# Nanobody designs against a putative pre-16S rRNA nuclease

Target, a putative pre-16S rRNA nuclease from Gammaproteobacteria: MSDTYLGFDAGAKRLGIAVGEAITGHARALSVLDCDQGIPDWPALESLIREWRPRALIVGIPRHADGSASHSTRLAERFAGELARRTGCSVHRIDEHLSSHEARSELRGRGHPAKVIDAEAARIILETWLSEQSP

Starting nanobody, numbered sequentially along the chain: QVQLQESGGGLVQPGGSLRLSCAASGSLSSINLLGWYRQAPGKQREQVATIASGDLTYYADSVKGRFTISRDNAKNTVYLQMNSLKPEDTAVYYCNAVRVRSPRRITESWGQGTQVTVSS

Computed backbone of the complex, before any changes:
């Protein structure tokens, strides 16, 4: 029985992906897929999901501090909906603050590679969700 | 606060190899991104190799296939294996660590650097 979960940081240009286990509460950065205006290579993503056989999929939803939606919010919500429709997997959403996006943009501006930053962001999203599942 | 100390630099002929080490003063388990950067005279510091917490790696195009980043969590050490060295690889190499304690607490640490010189 799978105890595996996948986490996602969905963006316009890139999709960050992480994998983790509920029993340990730990996640790791897995990969990044290129996106075209928020649309990933669905065959590649579906193949990855079949490989890992996750119990559920976790999508980070960035929001303004006051809870209002941004363009990034709408993009992430669209991705989560399409993910559920295409895979038939349980999809869970977890809110994230847009201030973390500003910090990641600063790191990219300092020359840190986007593909590693985005996958690490997905790991943090997934670990946060996993930690909230342990009452 | 993590302190980083590089070692392993030196003078080497073109085509040669070097292995750089970066010792951390604390556990790598709390470090999200580890990496190597370099700065040649008159140039901006540039990313060379980065490794995430799950061993996902990313290399600059100029070193891909020649350099390998790795880490040993038991020794709190990050490595850069540099093969097929070229004069263009001459630079001061810096170790870098990024820690994410919370969405608003991202900190960055740099080592003091180690000189690599590739010359005939």
């Amino acid at each position: 029985m799978s105890d595996t979960y996948l986490g996602f940081d969905a963006g316009a240009k890139r999709l960050g992906i992480a994998v983790g286990e509920a029993i340990t509460g730990h996640a790791r950065a897995l990969s990044v897929l290129d996106c075209d205006q928020g649309i990933p290579d669905w065959p590649a993503l579906e193949s990855l999901i079949r490989e890992w056989r996750p119990r559920a999929l976790i999508v980070g939803i960035p929001r303004h501090a006051d809870g209002s939606a941004s363009h990034s919010t709408r993009l992430a919500e669209r991705f989560a909906g399409e993910l559920a429709r295409r895979t038939g997997c349980s999809v869970h959403r977890i809110d994230e603050h847009l201030s973390s996006h500003e910090a990641r943009s600063e790191l990219r501006g300092r020359g840190h590679p986007a593909k590693v930053i985005d996958a690490e962001a997905a790991r943090i999203i997934l670990e946060t969700w996993l930690s909230e599942q342990s009452p | 606060q993590v302190q980083l100390q590089e070692s392993g630099g030196g003078l080497v002929q073109p085509g040669g190899s070097l292995r750089l080490s970066c010792a951390a003063s604390g556990s790598l388990s709390s470090i999200n991104l580890l990496g190597w950067y370099r700065q040649a005279p008159g140039k901006q510091r540039e990313q060379v190799a980065t490794i995430a917490s799950g061993d996902l790696t990313y290399y600059a195009d100029s070193v891909k296939g020649r350099f390998t980043i790795s880490r040993d969590n038991a020794k709190n050490t990050v490595y850069l294996q540099m093969n097929s060295l070229k004069p263009e690889d001459t630079a001061v190499y810096y170790c870098n660590a990024v820690r994410v304690r919370s969405p608003r607490r991202i900190t960055e640490s740099w080592g003091q650097g180690t000189q690599v010189t590739v010359s005939s």

All structures and binding effects here are predictions, not measurements, and may be mistaken.

## Design 1

Phenylalanine in place of the nanobody's Gly54 and valine in place of Ile106 are strongly disfavored by the calculation. No reliable binding arrangement emerges. CDR2's Gly54 only grazes the target, while CDR3's Ile106 lies against target Ala103 and Leu107; either mutation could be responsible.

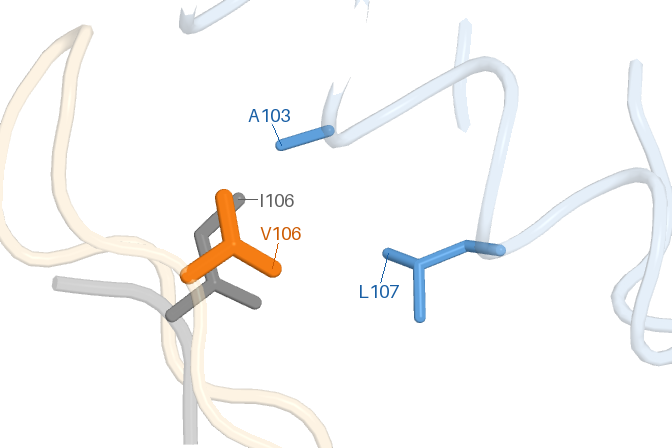
Ile106 to valine near target Ala103 and Leu107, with the old side chain gray, the new orange and target residues blue. Each close-up shows one of several predicted models, with close polar atoms joined by dashes; the text goes by what most predictions agree on, which may be fewer bonds.

## Design 2

With glutamate in place of Thr50 and Asn96, and arginine in place of Ser53, predicted affinity decreases sharply. The complex is too uncertain to interpret. Thr50 ordinarily rests on target Pro113 and Val116, a nonpolar patch that may tolerate charge poorly.

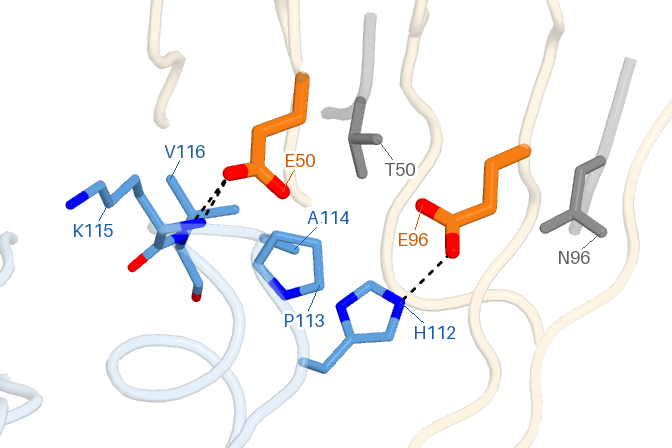
Glutamates replacing Thr50 and Asn96, with target His112, Pro113 and Val116.

## Design 3

Aspartate in place of Ser53, valine in place of Pro103 and leucine in place of Glu108 are computed to be very unfavorable. Again the placement is unresolved. Leucine cannot reproduce Glu108's salt bridge to target Arg110 or its hydrogen bond to His112, a plausible cost.

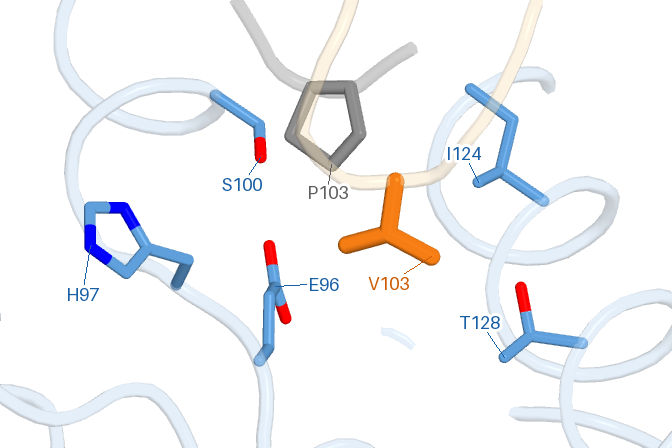
Pro103 to valine, with target His97, Ser100 and Ile124.

## Design 4

Phenylalanine in place of Asn32, arginine in place of Tyr58 and tyrosine in place of Glu108 are expected to reduce affinity greatly. No dependable complex is modelled. All three original side chains touch the target, including CDR1's Asn32, which hydrogen-bonds to target Glu120.

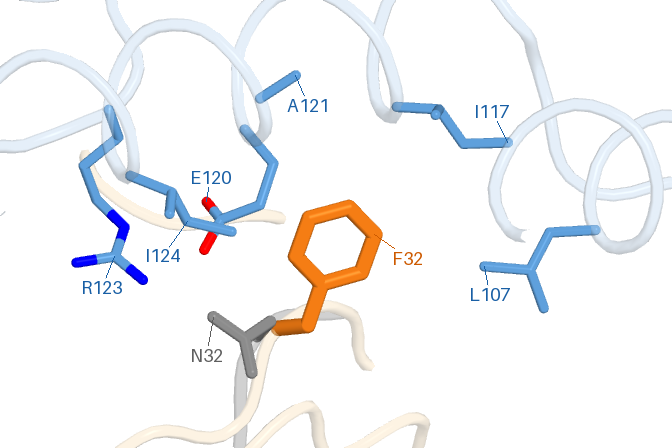
Asn32 to phenylalanine, overlaid on the parent's pose near target Glu120, Arg123 and Ile124.

## Design 5

Phenylalanine in place of Tyr58 and proline in place of Ile106 increase predicted affinity. Both keep their target partners: Pro113, Lys115 and Val116 for the ring, Ala103 and Leu107 for proline. Nanobody Ser102 gains a hydrogen bond to target Ser100. Proline may steady CDR3, although its effect is not isolated. This becomes the parent.

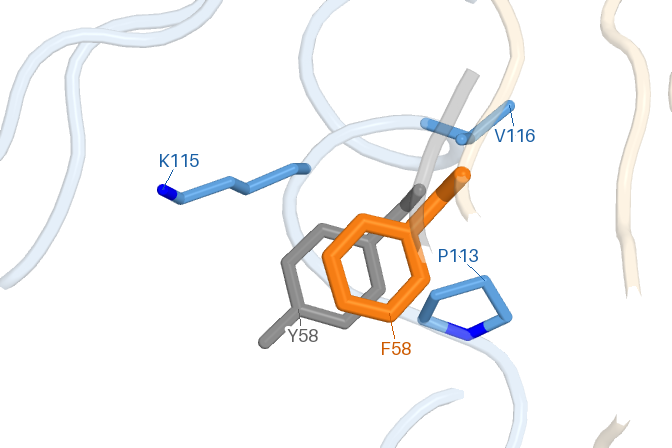
Tyr58 to phenylalanine beside target Pro113, Lys115 and Val116.

## Design 6

The calculation strongly disfavors isoleucine in place of Leu33, glutamate in place of Gly54 and tyrosine in place of Phe58. Ile33 adds target Ile117 and Glu54 meets target Arg28, but Tyr58 retains only Pro113. Nanobody Asn32 also loses its hydrogen bond to target Glu120. The losses apparently outweigh the gains.

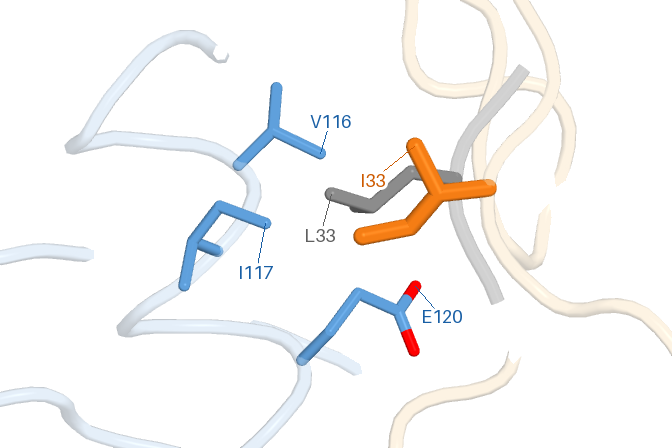
Leu33 to isoleucine beside target Val116, Ile117 and Glu120.

## Design 7

Isoleucine in place of Leu56 and glutamate in place of Arg101 lower predicted affinity. Ile56, in CDR2, keeps target Ala29 and Leu30 and adds Val116 and Ala119, while position 101 makes no lasting contact in either form. The contacts do not explain the decline.

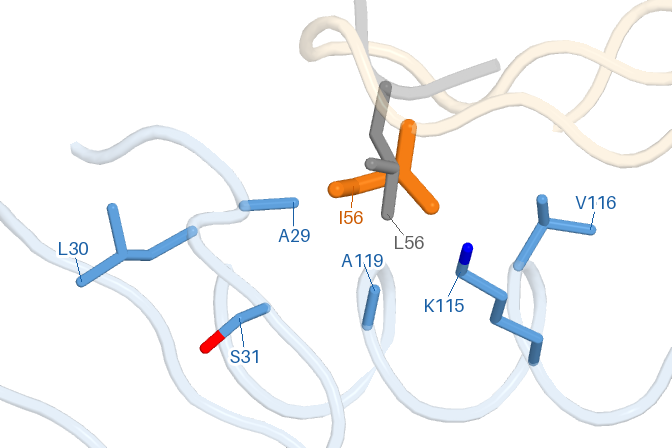
Leu56 to isoleucine among target Ala29, Leu30, Val116 and Ala119.

## Design 8

Alanine in place of Thr50, with leucine in place of both Phe58 and Val100, is computed to be highly unfavorable. Ala50 scarcely reaches target Pro113 and Val116, and Leu58 loses Lys115. Leu100 adds target Glu120 to its Ile124 contact, perhaps too little to offset the thinner CDR2 packing.

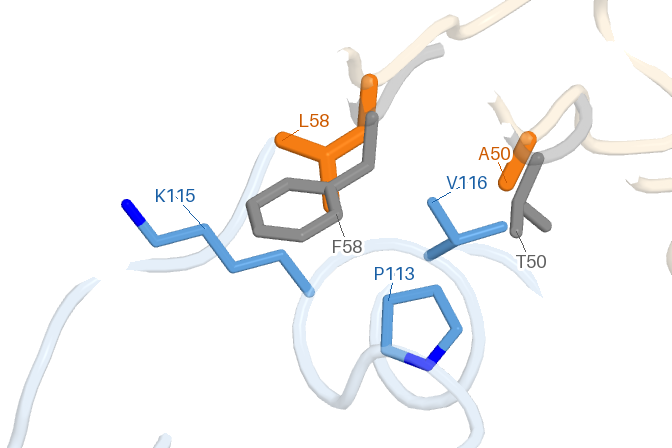
Phe58 to leucine and Thr50 to alanine, with target Pro113, Lys115 and Val116.

## Design 9

Predicted affinity drops steeply with phenylalanine in place of Ile31 and isoleucine in place of Leu56. Position 31 has no persistent target contact before or after, and position 56 keeps target Ala29 and Leu30, leaving the cause unclear.

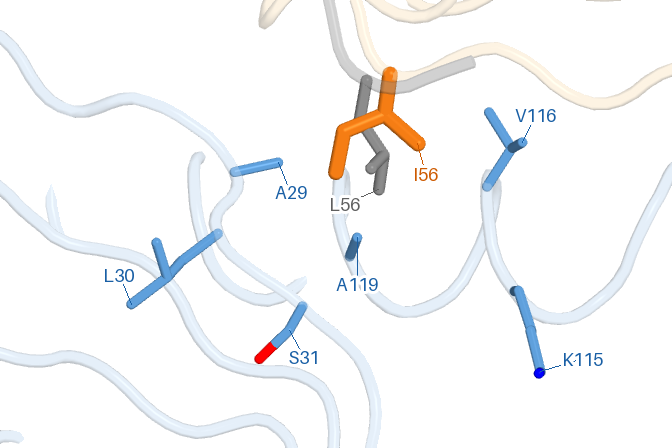
Leu56 to isoleucine near target Ala29, Leu30 and Ser31.

## Design 10

Leucine in place of Pro106 and aspartate in place of Glu108 are expected to reduce affinity substantially. Leu106 trades target Ala103 for Arg104, while Asp108 preserves the bonds to Arg110 and His112. Farther away, nanobody Asn32 switches from target Glu120 to Arg123 and Thr50 leaves target Pro113, suggesting that the binder shifts.

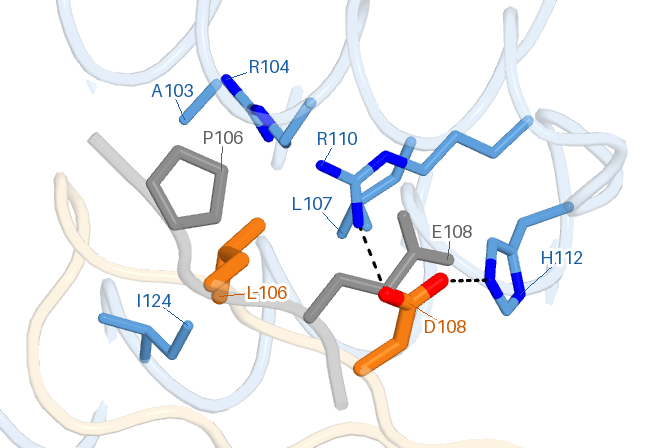
Glu108 to aspartate and Pro106 to leucine, with target Leu107, Arg110 and His112.

## Design 11

Methionine in place of Asn32, arginine in place of Thr57 and asparagine in place of Pro103 are disfavored by the calculation. Met32 touches target Glu120 without the hydrogen bond, and Arg57 finds no stable partner. Asn103 loses proline's packing on target His97 and backbone hydrogen bond to Ser99. These missing bonds may contribute.

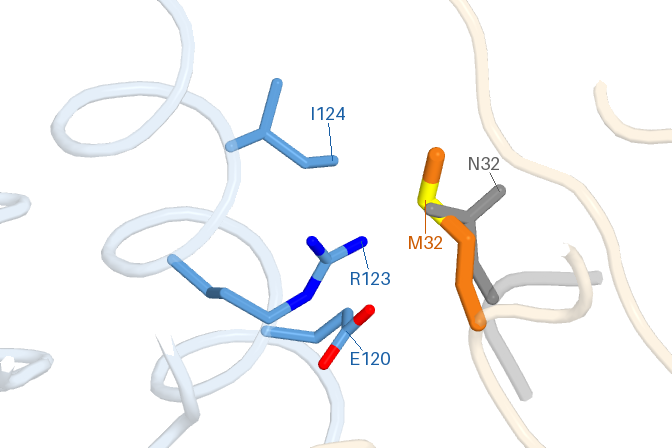
Asn32 to methionine beside target Glu120, Arg123 and Ile124.

## Design 12

Leucine in place of Ala52, phenylalanine in place of Val100 and glycine in place of Ser102 are expected to enhance affinity. Leu52 settles against target Ala119 and Glu120, which alanine hardly reached. Phe100 extends from target Ile124 to Leu107 and Glu120. Fuller packing along the helices may outweigh the hydrogen bonds lost at nanobody positions 53 and 102. All three mutations carry forward.

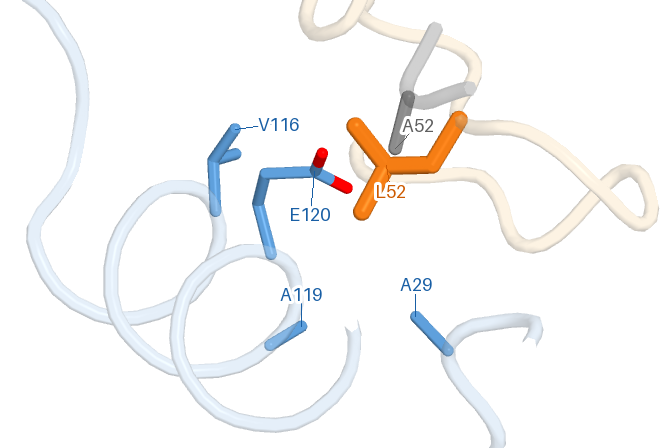
Ala52 to leucine near target Val116, Ala119 and Glu120.

## Design 13

On this parent, isoleucine in place of Leu56 and glutamate in place of Arg101 decrease predicted affinity markedly. Ile56 holds target Ala29 but loses Leu30; position 101 still lacks a steady partner. Every Ile56 design has fared poorly despite differing contacts, which casts suspicion on isoleucine without isolating it.

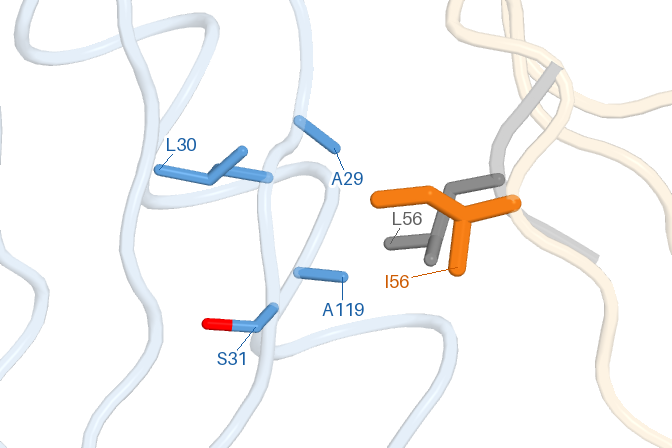
Leu56 to isoleucine, with target Ala29, Leu30 and Ala119.

## Design 14

Methionine in place of Leu33, glutamate in place of Arg101 and asparagine in place of Arg105 leave predicted affinity essentially unchanged. Met33 keeps target His112, Val116 and Glu120, and neither CDR3 mutation makes lasting contact. Nanobody Arg104 gains target His97 and Ser99, possibly balancing Leu52's lost packing. The parent stays.

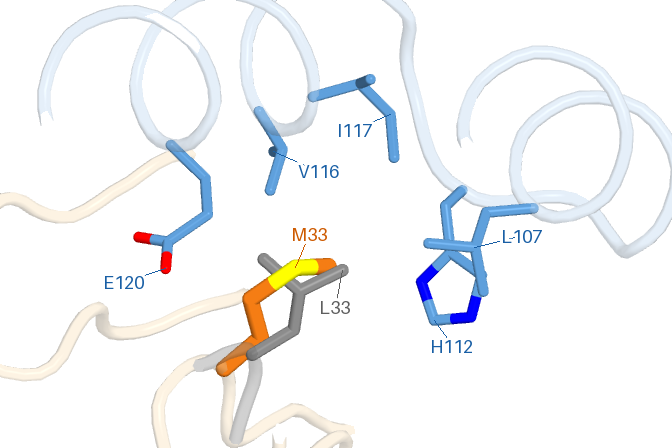
Leu33 to methionine among target His112, Val116 and Glu120.

## Design 15

The calculation favors methionine in place of both Leu33 and Phe100, with tyrosine in place of Thr107. Met100 keeps target Leu107, Glu120 and Ile124 and adds Ile117 and Ala121; its flexible chain may fit between these helices better than a ring. Met33 retains target Val116 and Glu120 but not His112, and position 107 stays clear of the target. This becomes the parent, although nanobody Asn32 loses its hydrogen bond to target Glu120.

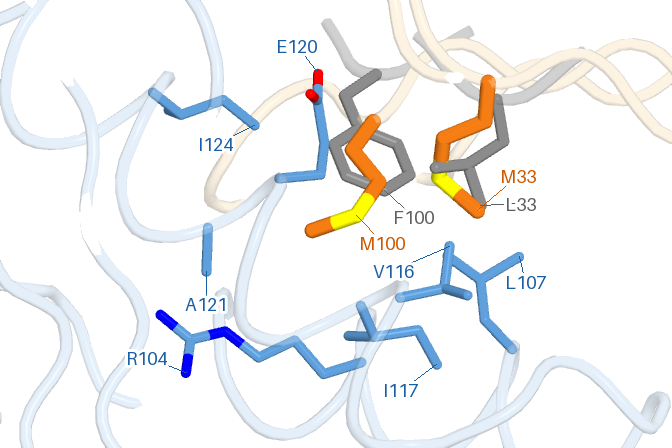
Methionines replacing Phe100 and Leu33, with target Leu107, Val116, Ile117 and Ala121.

## Design 16

Valine in place of Asn96, with phenylalanine in place of both Met100 and Arg105, is computed to be very unfavorable. Phe100 gives up target Ile117 and Ala121, Phe105 forfeits arginine's salt bridge to target Glu106, and Val96 loses a faint contact with target His112. The decline fits a preference for Met100, but the mutations could share the cost.

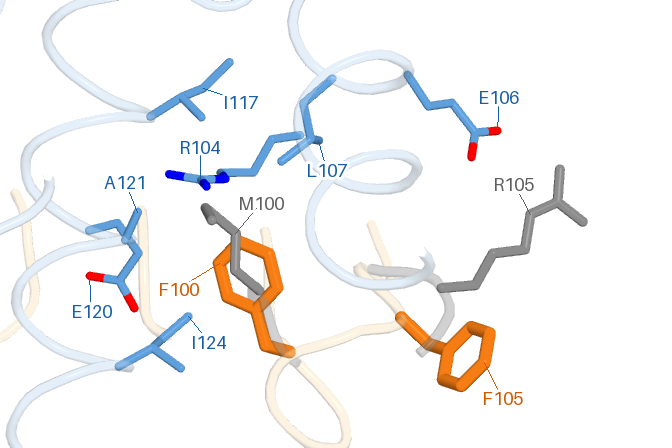
Phenylalanines replacing Met100 and Arg105, with target Glu106, Leu107, Ile117 and Ala121.

## What the target wants

Design 15 is the best overall, with a confidently modelled interface and much higher predicted affinity than the start. It carries Met33, Leu52, Phe58, Met100, Gly102, Pro106 and Tyr107.

Final sequence: QVQLQESGGGLVQPGGSLRLSCAASGSLSSINMLGWYRQAPGKQREQVATILSGDLTFYADSVKGRFTISRDNAKNTVYLQMNSLKPEDTAVYYCNAVRMRGPRRPYESWGQGTQVTVSS

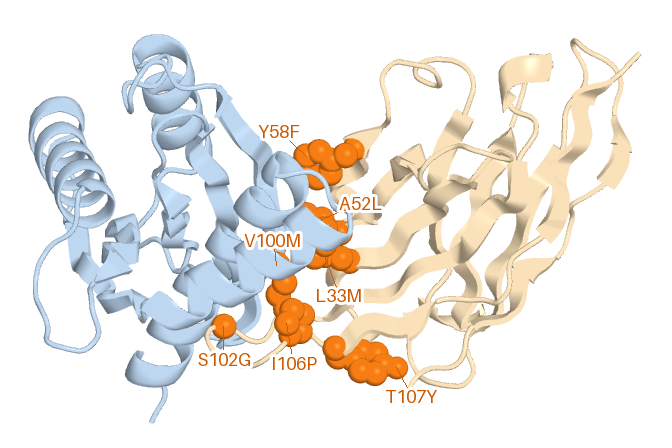
The final complex, with the target pale blue, the nanobody pale orange and mutated side chains as orange spheres.

The predictions favor nonpolar coverage of the target's helices, though no mutation was tested alone. In CDR3, flexible Met100 spans target Leu107, Ile117, Ala121 and Ile124, while Val98 and Pro106 also cover Leu107. Met33, Thr50 and aromatic Phe58 gather around target Val116, Leu52 meets target Ala119, and Leu56 lies on the strand at target Ala29 and Leu30.

Polar partners complete the favored interface. Nanobody Glu108 pairs with target Arg110 and His112, framework Tyr37 also bonds to target His112, and Asn32 bonds to target Arg123. Nanobody Arg105 reaches target Glu106, despite the like charge of nearby Arg110.

The calculations argue against combinations that replace Glu108 or Asn32, shrink or charge positions 50 and 58, put isoleucine at 56, or put larger residues at Gly54.